The target is an ArsR family transcriptional regulator from Limisphaerales, or possibly one domain of it. The site spans helices and adjoining loops on one side and short strands on the other, mixing charged and polar side chains with small hydrophobic patches.

Target sequence: MHLEPHLLSCLDRLHPHLAREEVLTLEVNAWLSRPVTLTEVRRLLHRFEQQGWVVGVRAQAGHTLWKITSAGRAVLAEWELGL

The binder is an antibody Fv, with this starting sequence: VH: EVKLEESGGGLVQPGGSMKLSCAASGFEFENYQMDWVRQSPEKGLEWVAEIKSEKANLAIHYAESVKGRFTVSRDDSKSSVYLQMNSLRAEDTGIYYCSGDDFNYWGQGTLVTVSA VL: QVVLTQSPGIMSASPGEKVTITCSASSSIAYVYWFQQKPGTSPKLWIYSTSNLQSGVPARFRGSGSGTSYSLTISRMEAEDAATYYCQQVSPRSVTFGGGTKLEIK

The two are predicted to dock like this:
């Protein structure tokens, strides 16, 4: 089970719409046989941010909204094509 | 409202140096990668450099044509990105734009002319 | 590194004419981005992720393609569409623009 491609793919499908961590957790869990926690999704999003694949923006209410970058889409494409 | 404003361009002799600045406002600058793109009549648009956010470890990449001569940097406290250009050549002549948010935001550019 | 080759370099079209501008990649890529630029102005993101029109872009524009072959199509040329169009590809460590296509009104 590969959470990384699934999470990045969720962001790709939602682009250009910014997404909440809770929404992303629900989206990835909708088709995972073993659900992941919000904490696991948040940790992975920050790892993607460290690579420049996603951008996190703090909303006025204090939660973080996320979107994929073109670099993240390039990486997702490489994974999907086996490159 | 997002604004990017480049400055520091001008006339410089081959082999000379110049530093460009880009001041940003209207968005959370510290969260975004910034890019420099230049434009000339001969080559059109040419990507020059990127600098990622501090959260992306300030990772930097350059076009091969400028690697070793140009240095990109940022100062998040001033919402600014910079391009230090050394050993300038005639082919570096062009309009230099800064850009953000996956090339969604562009400044109006600053002209750099490298001529004897 | 991926090289993008645009064709044609310059073209003219009469009002109402269908226009197609091509962008060929030296190796397979997932997405192409298109920028429109008019003289004296900065480039504008026009089409993102191959086929999605940026907000405010007229519906007569269409982006399409996959692999190494991509295109921007204008179903009916209008005078305001005269501009230079650039395709772009982003990789994890570099960005490449095509050489541009200057589209003129006849």
């Amino acid at each position: 089970m590969h959470l990384e491609p699934h999470l990045l793919s969720c962001l790709d499908r939602l682009h250009p719409h910014l997404a909440r961590e809770e929404v992303l957790t629900l989206e990835v869990n909708a088709w995972l046989s073993r659900p992941v926690t919000l904490t696991e999704v948040r940790r992975l999003l920050h790892r993607f941010e460290q690579q420049g694949w996603v951008v996190g923006v703090r909303a006025q209410a204090g939660h973080t909204l996320w979107k994929i970058t073109s670099a993240g889409r390039a990486v997702l494409a490489e994974w999907e094509l086996g490159l | 409202e997002v604004k990017l404003e480049e400055s520091g361009g001008g006339l410089v002799q081959p082999g000379g140096s110049m530093k460009l600045s880009c001041a940003a406002s209207g968005f959370e600058f510290e969260n975004y990668q910034m890019d420099w793109v230049r434009q000339s009549p001969e080559k059109g648009l040419e990507w020059v450099a990127e600098i990622k956010s501090e959260k992306a470890n300030l990772a930097i990449h350059y076009a091969e044509s400028v690697k070793g001569r140009f240095t990109v940097s940022r100062d998040d406290s001033k919402s600014s990105v910079y391009l230090q250009m050394n050993s300038l050549r005639a082919e570096d002549t062009g309009i230099y734009y800064c850009s953000g948010d996956d090339f969604n935001y562009w400044g109006q550019g600053t002209l750099v002319t490298v001529s004897a | 590194q991926v090289v993008l080759t645009q064709s044609p370099g310059i073209m003219s079209a009469s009002p109402g004419e269908k226009v197609t501008i091509t962008c060929s990649a030296s190796s397979s890529i997932a997405y192409v981005y298109w920028f429109q630029q008019k003289p004296g102005t900065s480039p504008k993101l026009w089409i993102y992720s191959t086929s999605n029109l940026q907000s405010g872009v007229p519906a007569r524009f269409r982006g399409s393609g996959s692999g190494t072959s991509y295109s921007l199509t204008i179903s009916r040329m209008e005078a305001e569409d005269a501009a230079t169009y650039y395709c772009q590809q982003v990789s994890p460590r570099s960005v490449t623009f095509g050489g541009g296509t200057k589209l003129e009104i006849k």

Numbering is sequential along each chain. Antibody residues carry a VH or VL label, and the others belong to the target. All structures and binding effects described here are computed, not measured. The starting design serves as the first lead.

## Design 1: VL position 90

Mutating VL valine 90 to alanine gives a design predicted to bind much more weakly than the starting antibody. VL Val90, in CDR-L3, rests against the target's Ser70. With alanine there is no reliable model of the complex, so the new contacts are unknown. Removing valine's methyl branches may leave a gap beside that serine.

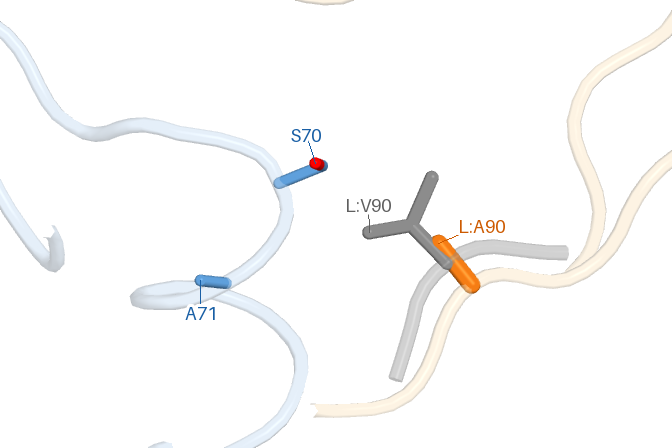
VL valine 90 to alanine near Ser70 and Ala71, with the old side chain gray, the new one orange and target residues blue. Here and below, any dashes link polar atoms that lie close in one sampled model; the description keeps to bonds found in a majority of the models.

## Design 2: VH position 31

With VH asparagine 31 changed to tyrosine, the antibody is predicted to bind much more tightly. In CDR-H1, the asparagine only grazes the target strand from Val55 to Val57. Tyrosine packs against Val57, and VH Glu28 and VH Tyr32 now do so too. The broad ring probably covers this hydrophobic patch better than a small polar amide can. This design becomes the current lead.

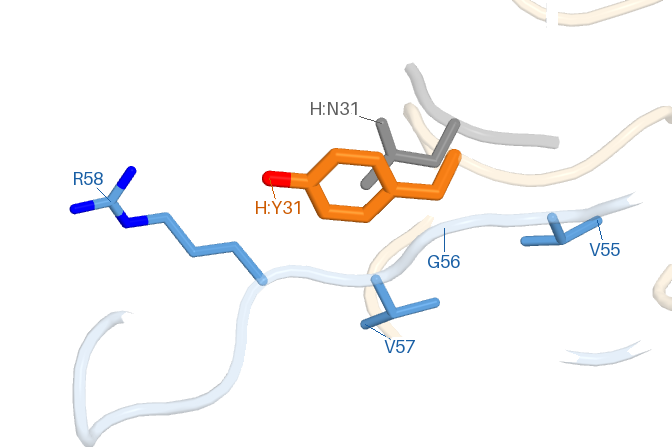
VH asparagine 31 to tyrosine beside target Val55, Gly56, Val57 and Arg58.

## Design 3: VL position 49

Changing VL serine 49 to leucine is predicted to weaken binding sharply. The serine, in CDR-L2, hydrogen bonds to the target's Arg73. Leucine has no hydroxyl and needs more room, so crowding is plausible, but the variant yields no dependable pose to check this against. The serine stays.

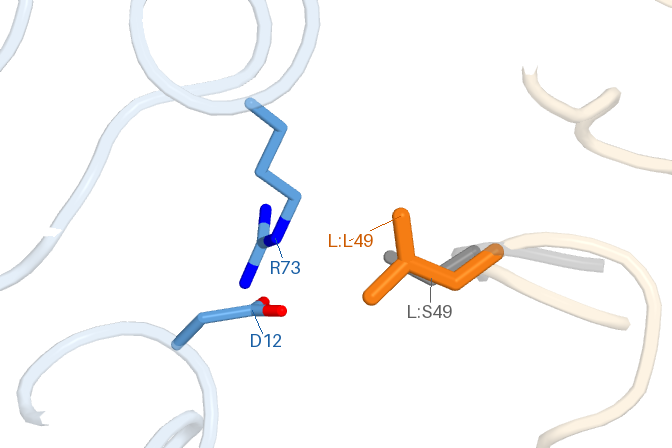
VL serine 49 to leucine near target Asp12 and Arg73.

## Design 4: VH positions 101 and 102

This design changes VH aspartate 101 to methionine and VH aspartate 102 to tryptophan, and is predicted to bind far more weakly. In the current lead's CDR-H3, VH Asp101 forms a salt bridge with the target's Lys67. VH Asp102 lies against Thr69 and Ser70, hydrogen bonding to the serine's backbone and side chain.

The variant cannot be placed with confidence. Bulky, largely nonpolar side chains seem a poor match for these polar partners, although the two effects cannot be separated. Neither mutation is kept.

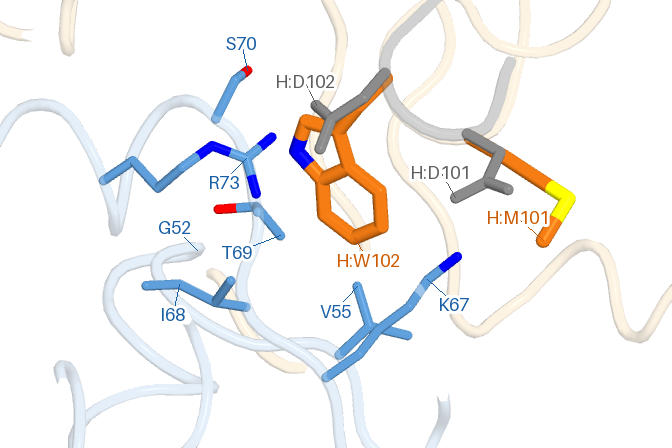
VH aspartate 101 to methionine and aspartate 102 to tryptophan, overlaid on the earlier pose near target Lys67, Thr69 and Ser70.

## Design 5: VH position 102 and VL position 49

Pairing VH aspartate 102 to glutamate with VL serine 49 to alanine gives a design predicted to bind more weakly. Glutamate preserves the aspartate's contacts with Thr69 and Ser70, while alanine trades the hydrogen bond to Arg73 for packing. VH Asn57 and VL Tyr48 gain hydrogen bonds to the backbone of Gln50 and His15, respectively. New bonds evidently do not guarantee a net gain. Either mutation could be responsible, and both are dropped.

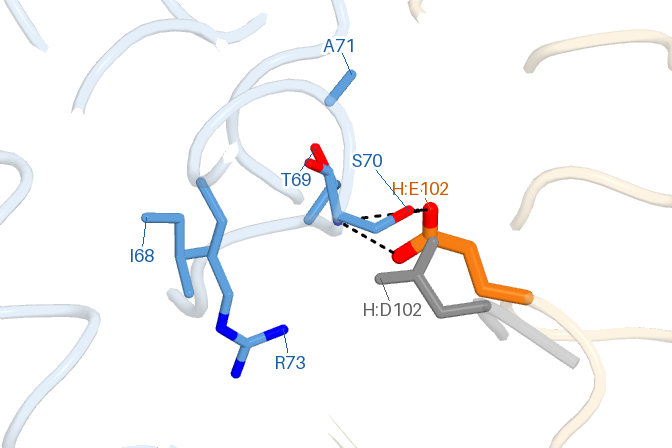
VH aspartate 102 to glutamate among target Thr69, Ser70, Ala71 and Arg73.

## Design 6: VH position 55 and VL position 52

With VH lysine 55 changed to asparagine and VL asparagine 52 to lysine, the antibody is predicted to bind more tightly. In CDR-H2, the lysine merely packs against the target's Glu49, whereas asparagine also hydrogen bonds to it. In CDR-L2, VL Asn52 has no lasting contact, and its replacement just brushes Asp12. VL Tyr33 also settles against Ser70.

The new hydrogen bond may help, as may a positive charge near Asp12, but neither mutation is tested alone. Both enter the current lead.

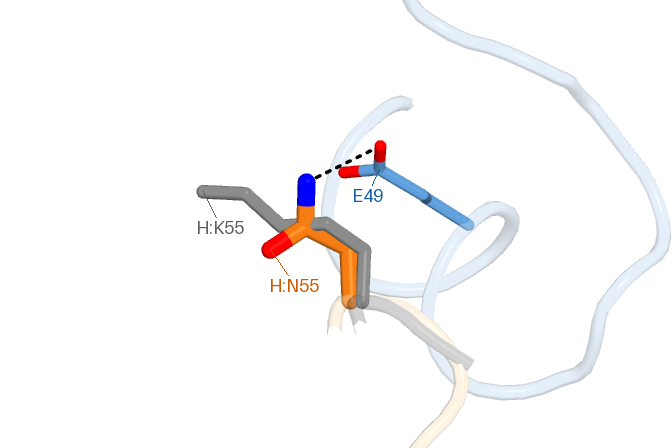
VH lysine 55 to asparagine beside target Glu49.

## Design 7: VH position 32 and VL position 48

Mutating VH tyrosine 32 to threonine together with VL tyrosine 48 to asparagine is predicted to weaken binding greatly. VH Tyr32 covers the target's Val55 and Val57, a contact that threonine cannot sustain. VL Tyr48, a framework residue, lies against His15, while asparagine instead hydrogen bonds to Arg73.

VL Tyr33 also loses its own hydrogen bond to Arg73, and VL Lys52 ends up near that arginine's like charge. Lost ring packing and charge repulsion may both contribute. The current lead keeps both tyrosines.

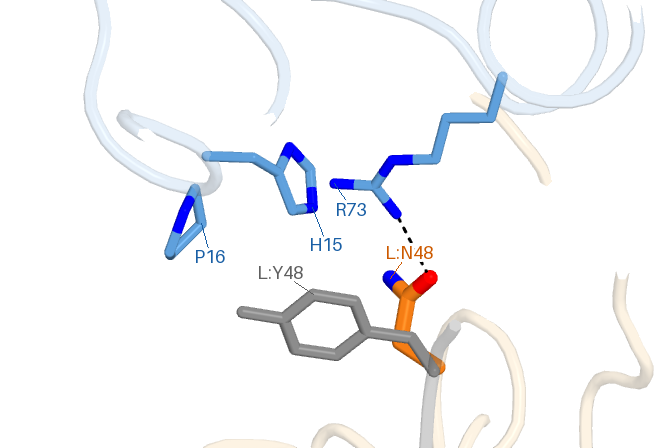
VL tyrosine 48 to asparagine near target His15, Pro16 and Arg73.

## Design 8: VH positions 57 and 102

The combination of VH asparagine 57 to threonine and VH aspartate 102 to tyrosine is predicted to bind much more weakly. VH Asn57, in CDR-H2, only skims the target's Gln50, while VH Asp102 is hydrogen bonded to Ser70. No trustworthy pose emerges. Replacing the closely engaged aspartate with a ring is the likelier cause, though the pairing leaves that unproven. Both mutations are set aside.

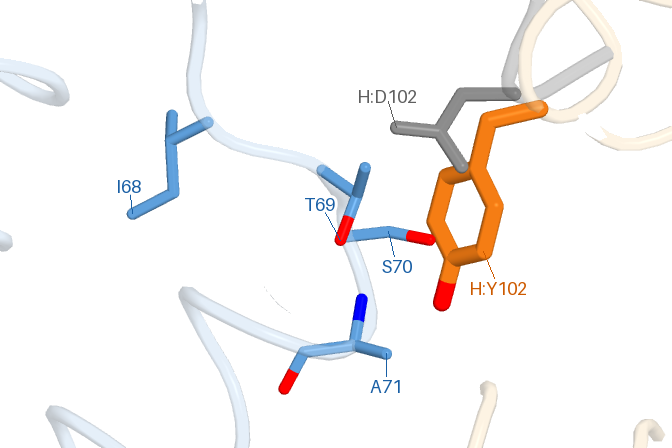
VH aspartate 102 to tyrosine, overlaid on the earlier pose near target Thr69, Ser70 and Ala71.

## Design 9: VL position 48

Changing VL tyrosine 48 to methionine leaves predicted binding about the same. Methionine packs against the target's His15 as tyrosine does, which suggests that a long, flexible side chain can stand in for the ring. With no clear gain, the current lead is unchanged.

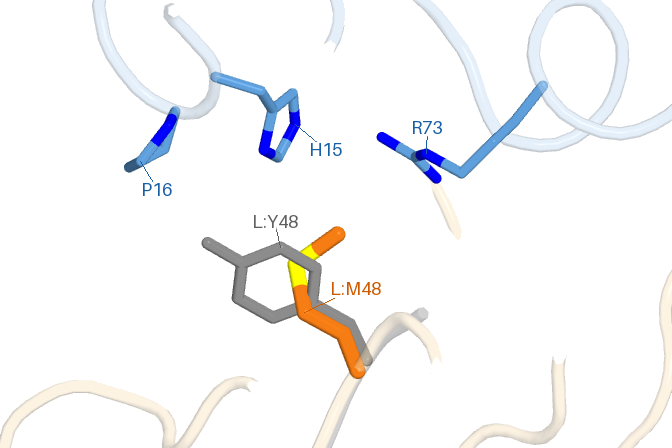
VL tyrosine 48 to methionine near target His15, Pro16 and Arg73.

## Design 10: VL position 48

When VL tyrosine 48 goes to leucine, the design is predicted to bind more weakly. Packing against His15 fades to a glancing touch. Leucine is hydrophobic like methionine, but shorter and branched, so reach and shape appear to matter here. Tyrosine remains.

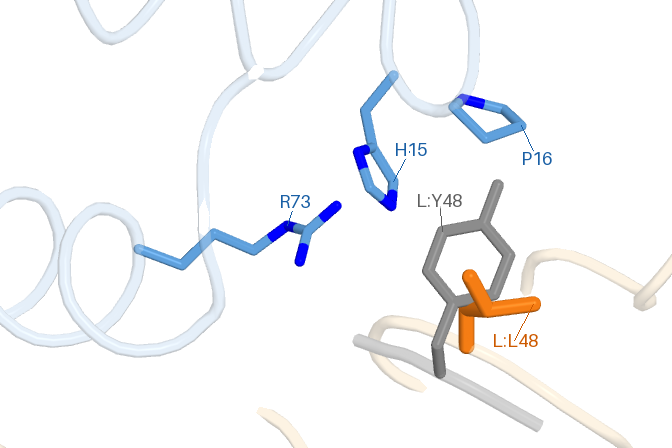
VL tyrosine 48 to leucine near target His15, Pro16 and Arg73.

## Design 11: VL position 49

A design with VL serine 49 mutated to tyrosine is predicted to bind far more weakly. By now the serine has only marginal contact with the target's Arg73, and tyrosine packs against it. VL Tyr31 gains a hydrogen bond to the backbone of Ser70, but VL Tyr33 stops packing on that residue. Taken with the leucine result, this suggests that bulk here disturbs the surrounding fit. The mutation is discarded.

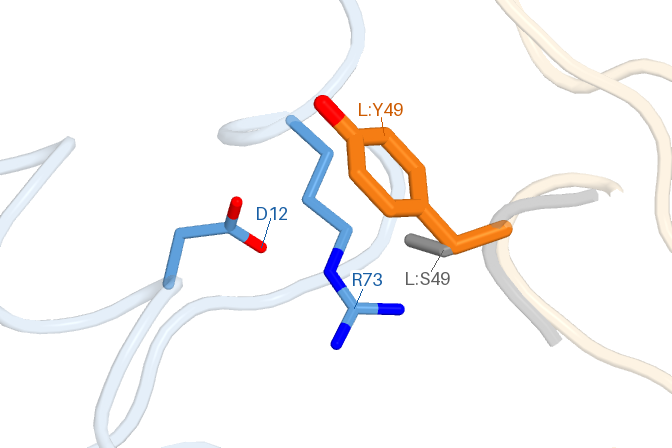
VL serine 49 to tyrosine near target Asp12 and Arg73.

## Design 12: VL position 33

Mutating VL tyrosine 33 to methionine is predicted to weaken binding. This CDR-L1 tyrosine packs against the target's Ser70 and hydrogen bonds to Arg73, whereas methionine holds no steady contact. VL Tyr31 picks up a hydrogen bond to the Ser70 backbone, apparently too little to replace the ring and hydroxyl. The current lead stands.

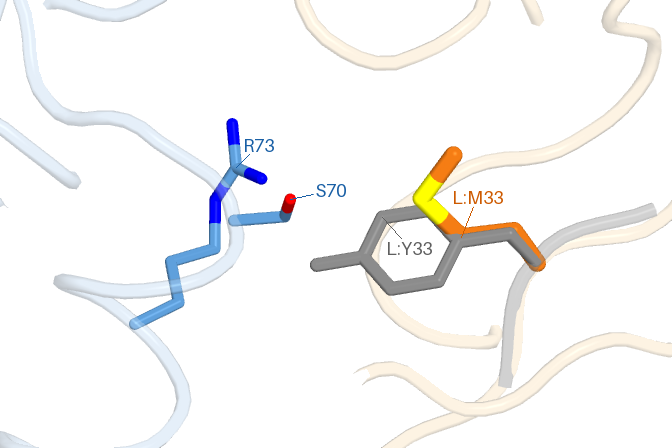
VL tyrosine 33 to methionine near target Ser70 and Arg73.

## Design 13: VL position 31

With VL tyrosine 31 changed to histidine, the antibody is predicted to bind about as tightly as the current lead. Both rings pack against the target's Arg73 from CDR-L1, so a flat side chain of either size seems sufficient. The mutation is not carried forward.

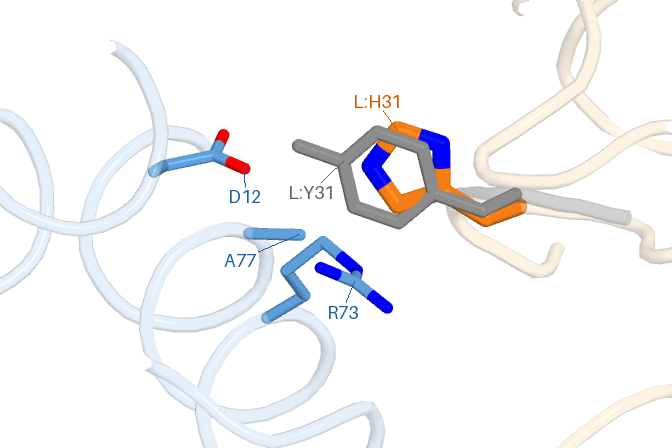
VL tyrosine 31 to histidine near target Asp12, Arg73 and Ala77.

## Design 14: VL position 93

Changing VL arginine 93 to asparagine gives a design predicted to bind more tightly. Neither side chain makes steady contact with the target from this CDR-L3 position. However, neighboring VL Pro92 regains its starting contacts with Ala74 and Val75, as does VH Ala56 with Gln50. The benefit is probably indirect, perhaps through how the loop sits. This design takes over as the current lead.

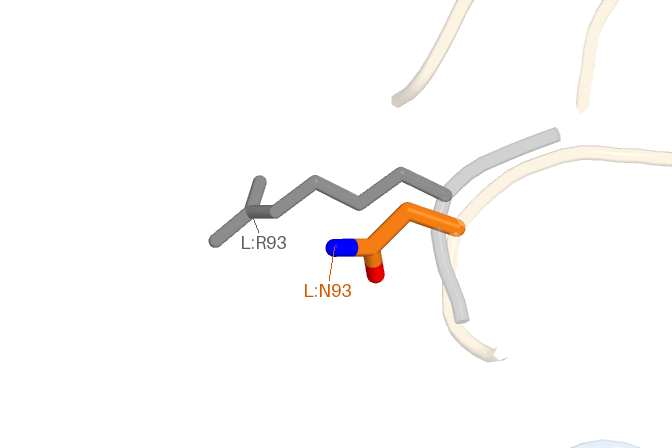
VL arginine 93 to asparagine, with no target residue close enough to draw.

## Design 15: VH position 102

On its own, VH aspartate 102 to glutamate is predicted to make binding much weaker. Glutamate again preserves the packing on Thr69 and Ser70 and the hydrogen bonding to the serine. Yet VH Ala56 loses Gln50, and VL Pro92 loses Ala74 and Val75. The extra methylene may preserve local bonds only by shifting the rest of the antibody. Aspartate is retained.

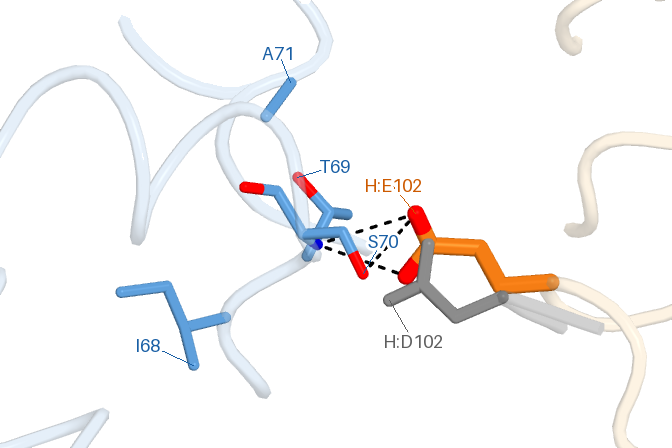
VH aspartate 102 to glutamate beside target Ile68, Thr69, Ser70 and Ala71.

## Design 16: VH position 56 and VL position 33

A design combining VH alanine 56 to leucine with VL tyrosine 33 to arginine is predicted to bind much more weakly. In the current lead, the CDR-H2 alanine sits against Gln50 and the tyrosine hydrogen bonds to Arg73. The variant's pose is too uncertain to interpret. Leucine might crowd Gln50, or the new arginine might repel the target's. Neither is adopted.

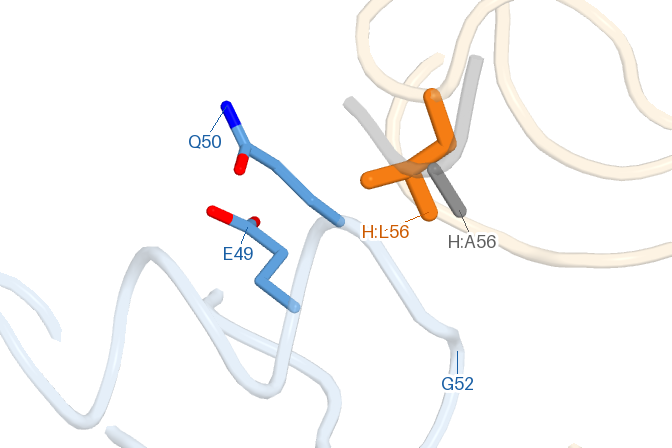
VH alanine 56 to leucine, overlaid on the earlier pose near target Glu49, Gln50 and Gly52.

## Design 17: VH position 101

Mutating VH aspartate 101 to serine is predicted to weaken binding severely. The salt bridge to the target's Lys67 gives way to a faint contact. Serine is polar, but shorter and uncharged, which points to the charge pair as an important anchor. The aspartate stays.

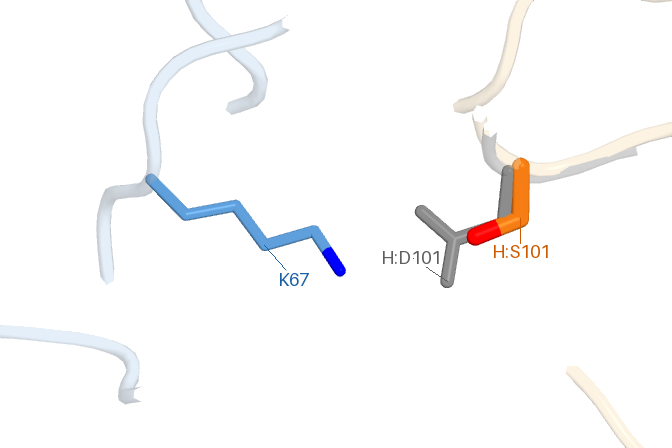
VH aspartate 101 to serine beside target Lys67.

## What the predictions favor

Design 14 is the best overall, predicted to bind much more tightly than the starting antibody and with a confidently modelled interface. It carries VH asparagine 31 to tyrosine, VH lysine 55 to asparagine, VL asparagine 52 to lysine and VL arginine 93 to asparagine.

Final sequence: VH: EVKLEESGGGLVQPGGSMKLSCAASGFEFEYYQMDWVRQSPEKGLEWVAEIKSENANLAIHYAESVKGRFTVSRDDSKSSVYLQMNSLRAEDTGIYYCSGDDFNYWGQGTLVTVSA VL: QVVLTQSPGIMSASPGEKVTITCSASSSIAYVYWFQQKPGTSPKLWIYSTSKLQSGVPARFRGSGSGTSYSLTISRMEAEDAATYYCQQVSPNSVTFGGGTKLEIK

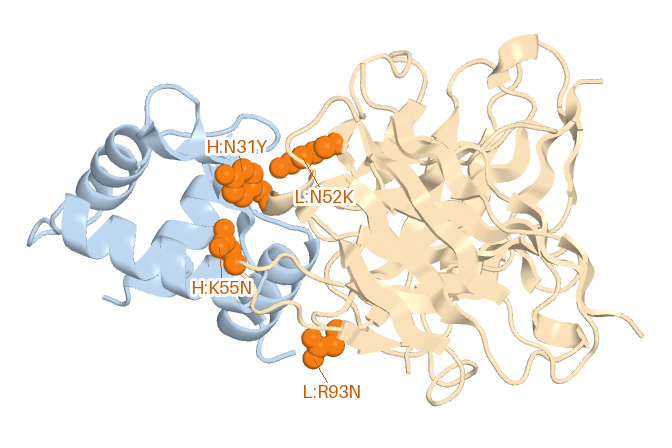
The whole final complex, with the target pale blue, the binder pale orange and side chains that differ from the start as orange spheres.

The predictions favor aspartates at VH 101 and 102, facing the target's Lys67 and Ser70, with valine at VL 90 also against Ser70. On the strand they favor tyrosines at VH 31 and 32, covering Val55 to Arg58. Around Arg73 they favor tyrosine at VL 33, a ring at VL 31 and a small serine at VL 49, while His15 suits tyrosine or methionine at VL 48. Asparagine at VH 55 and lysine at VL 52 are supported as a pair, and asparagine at VL 93 appears to help indirectly.

They argue against removing the charge at VH 101, lengthening VH 102, adding bulk at VL 49 or shortening VL 48 and VL 90, and against judging any mutation by its own contacts alone.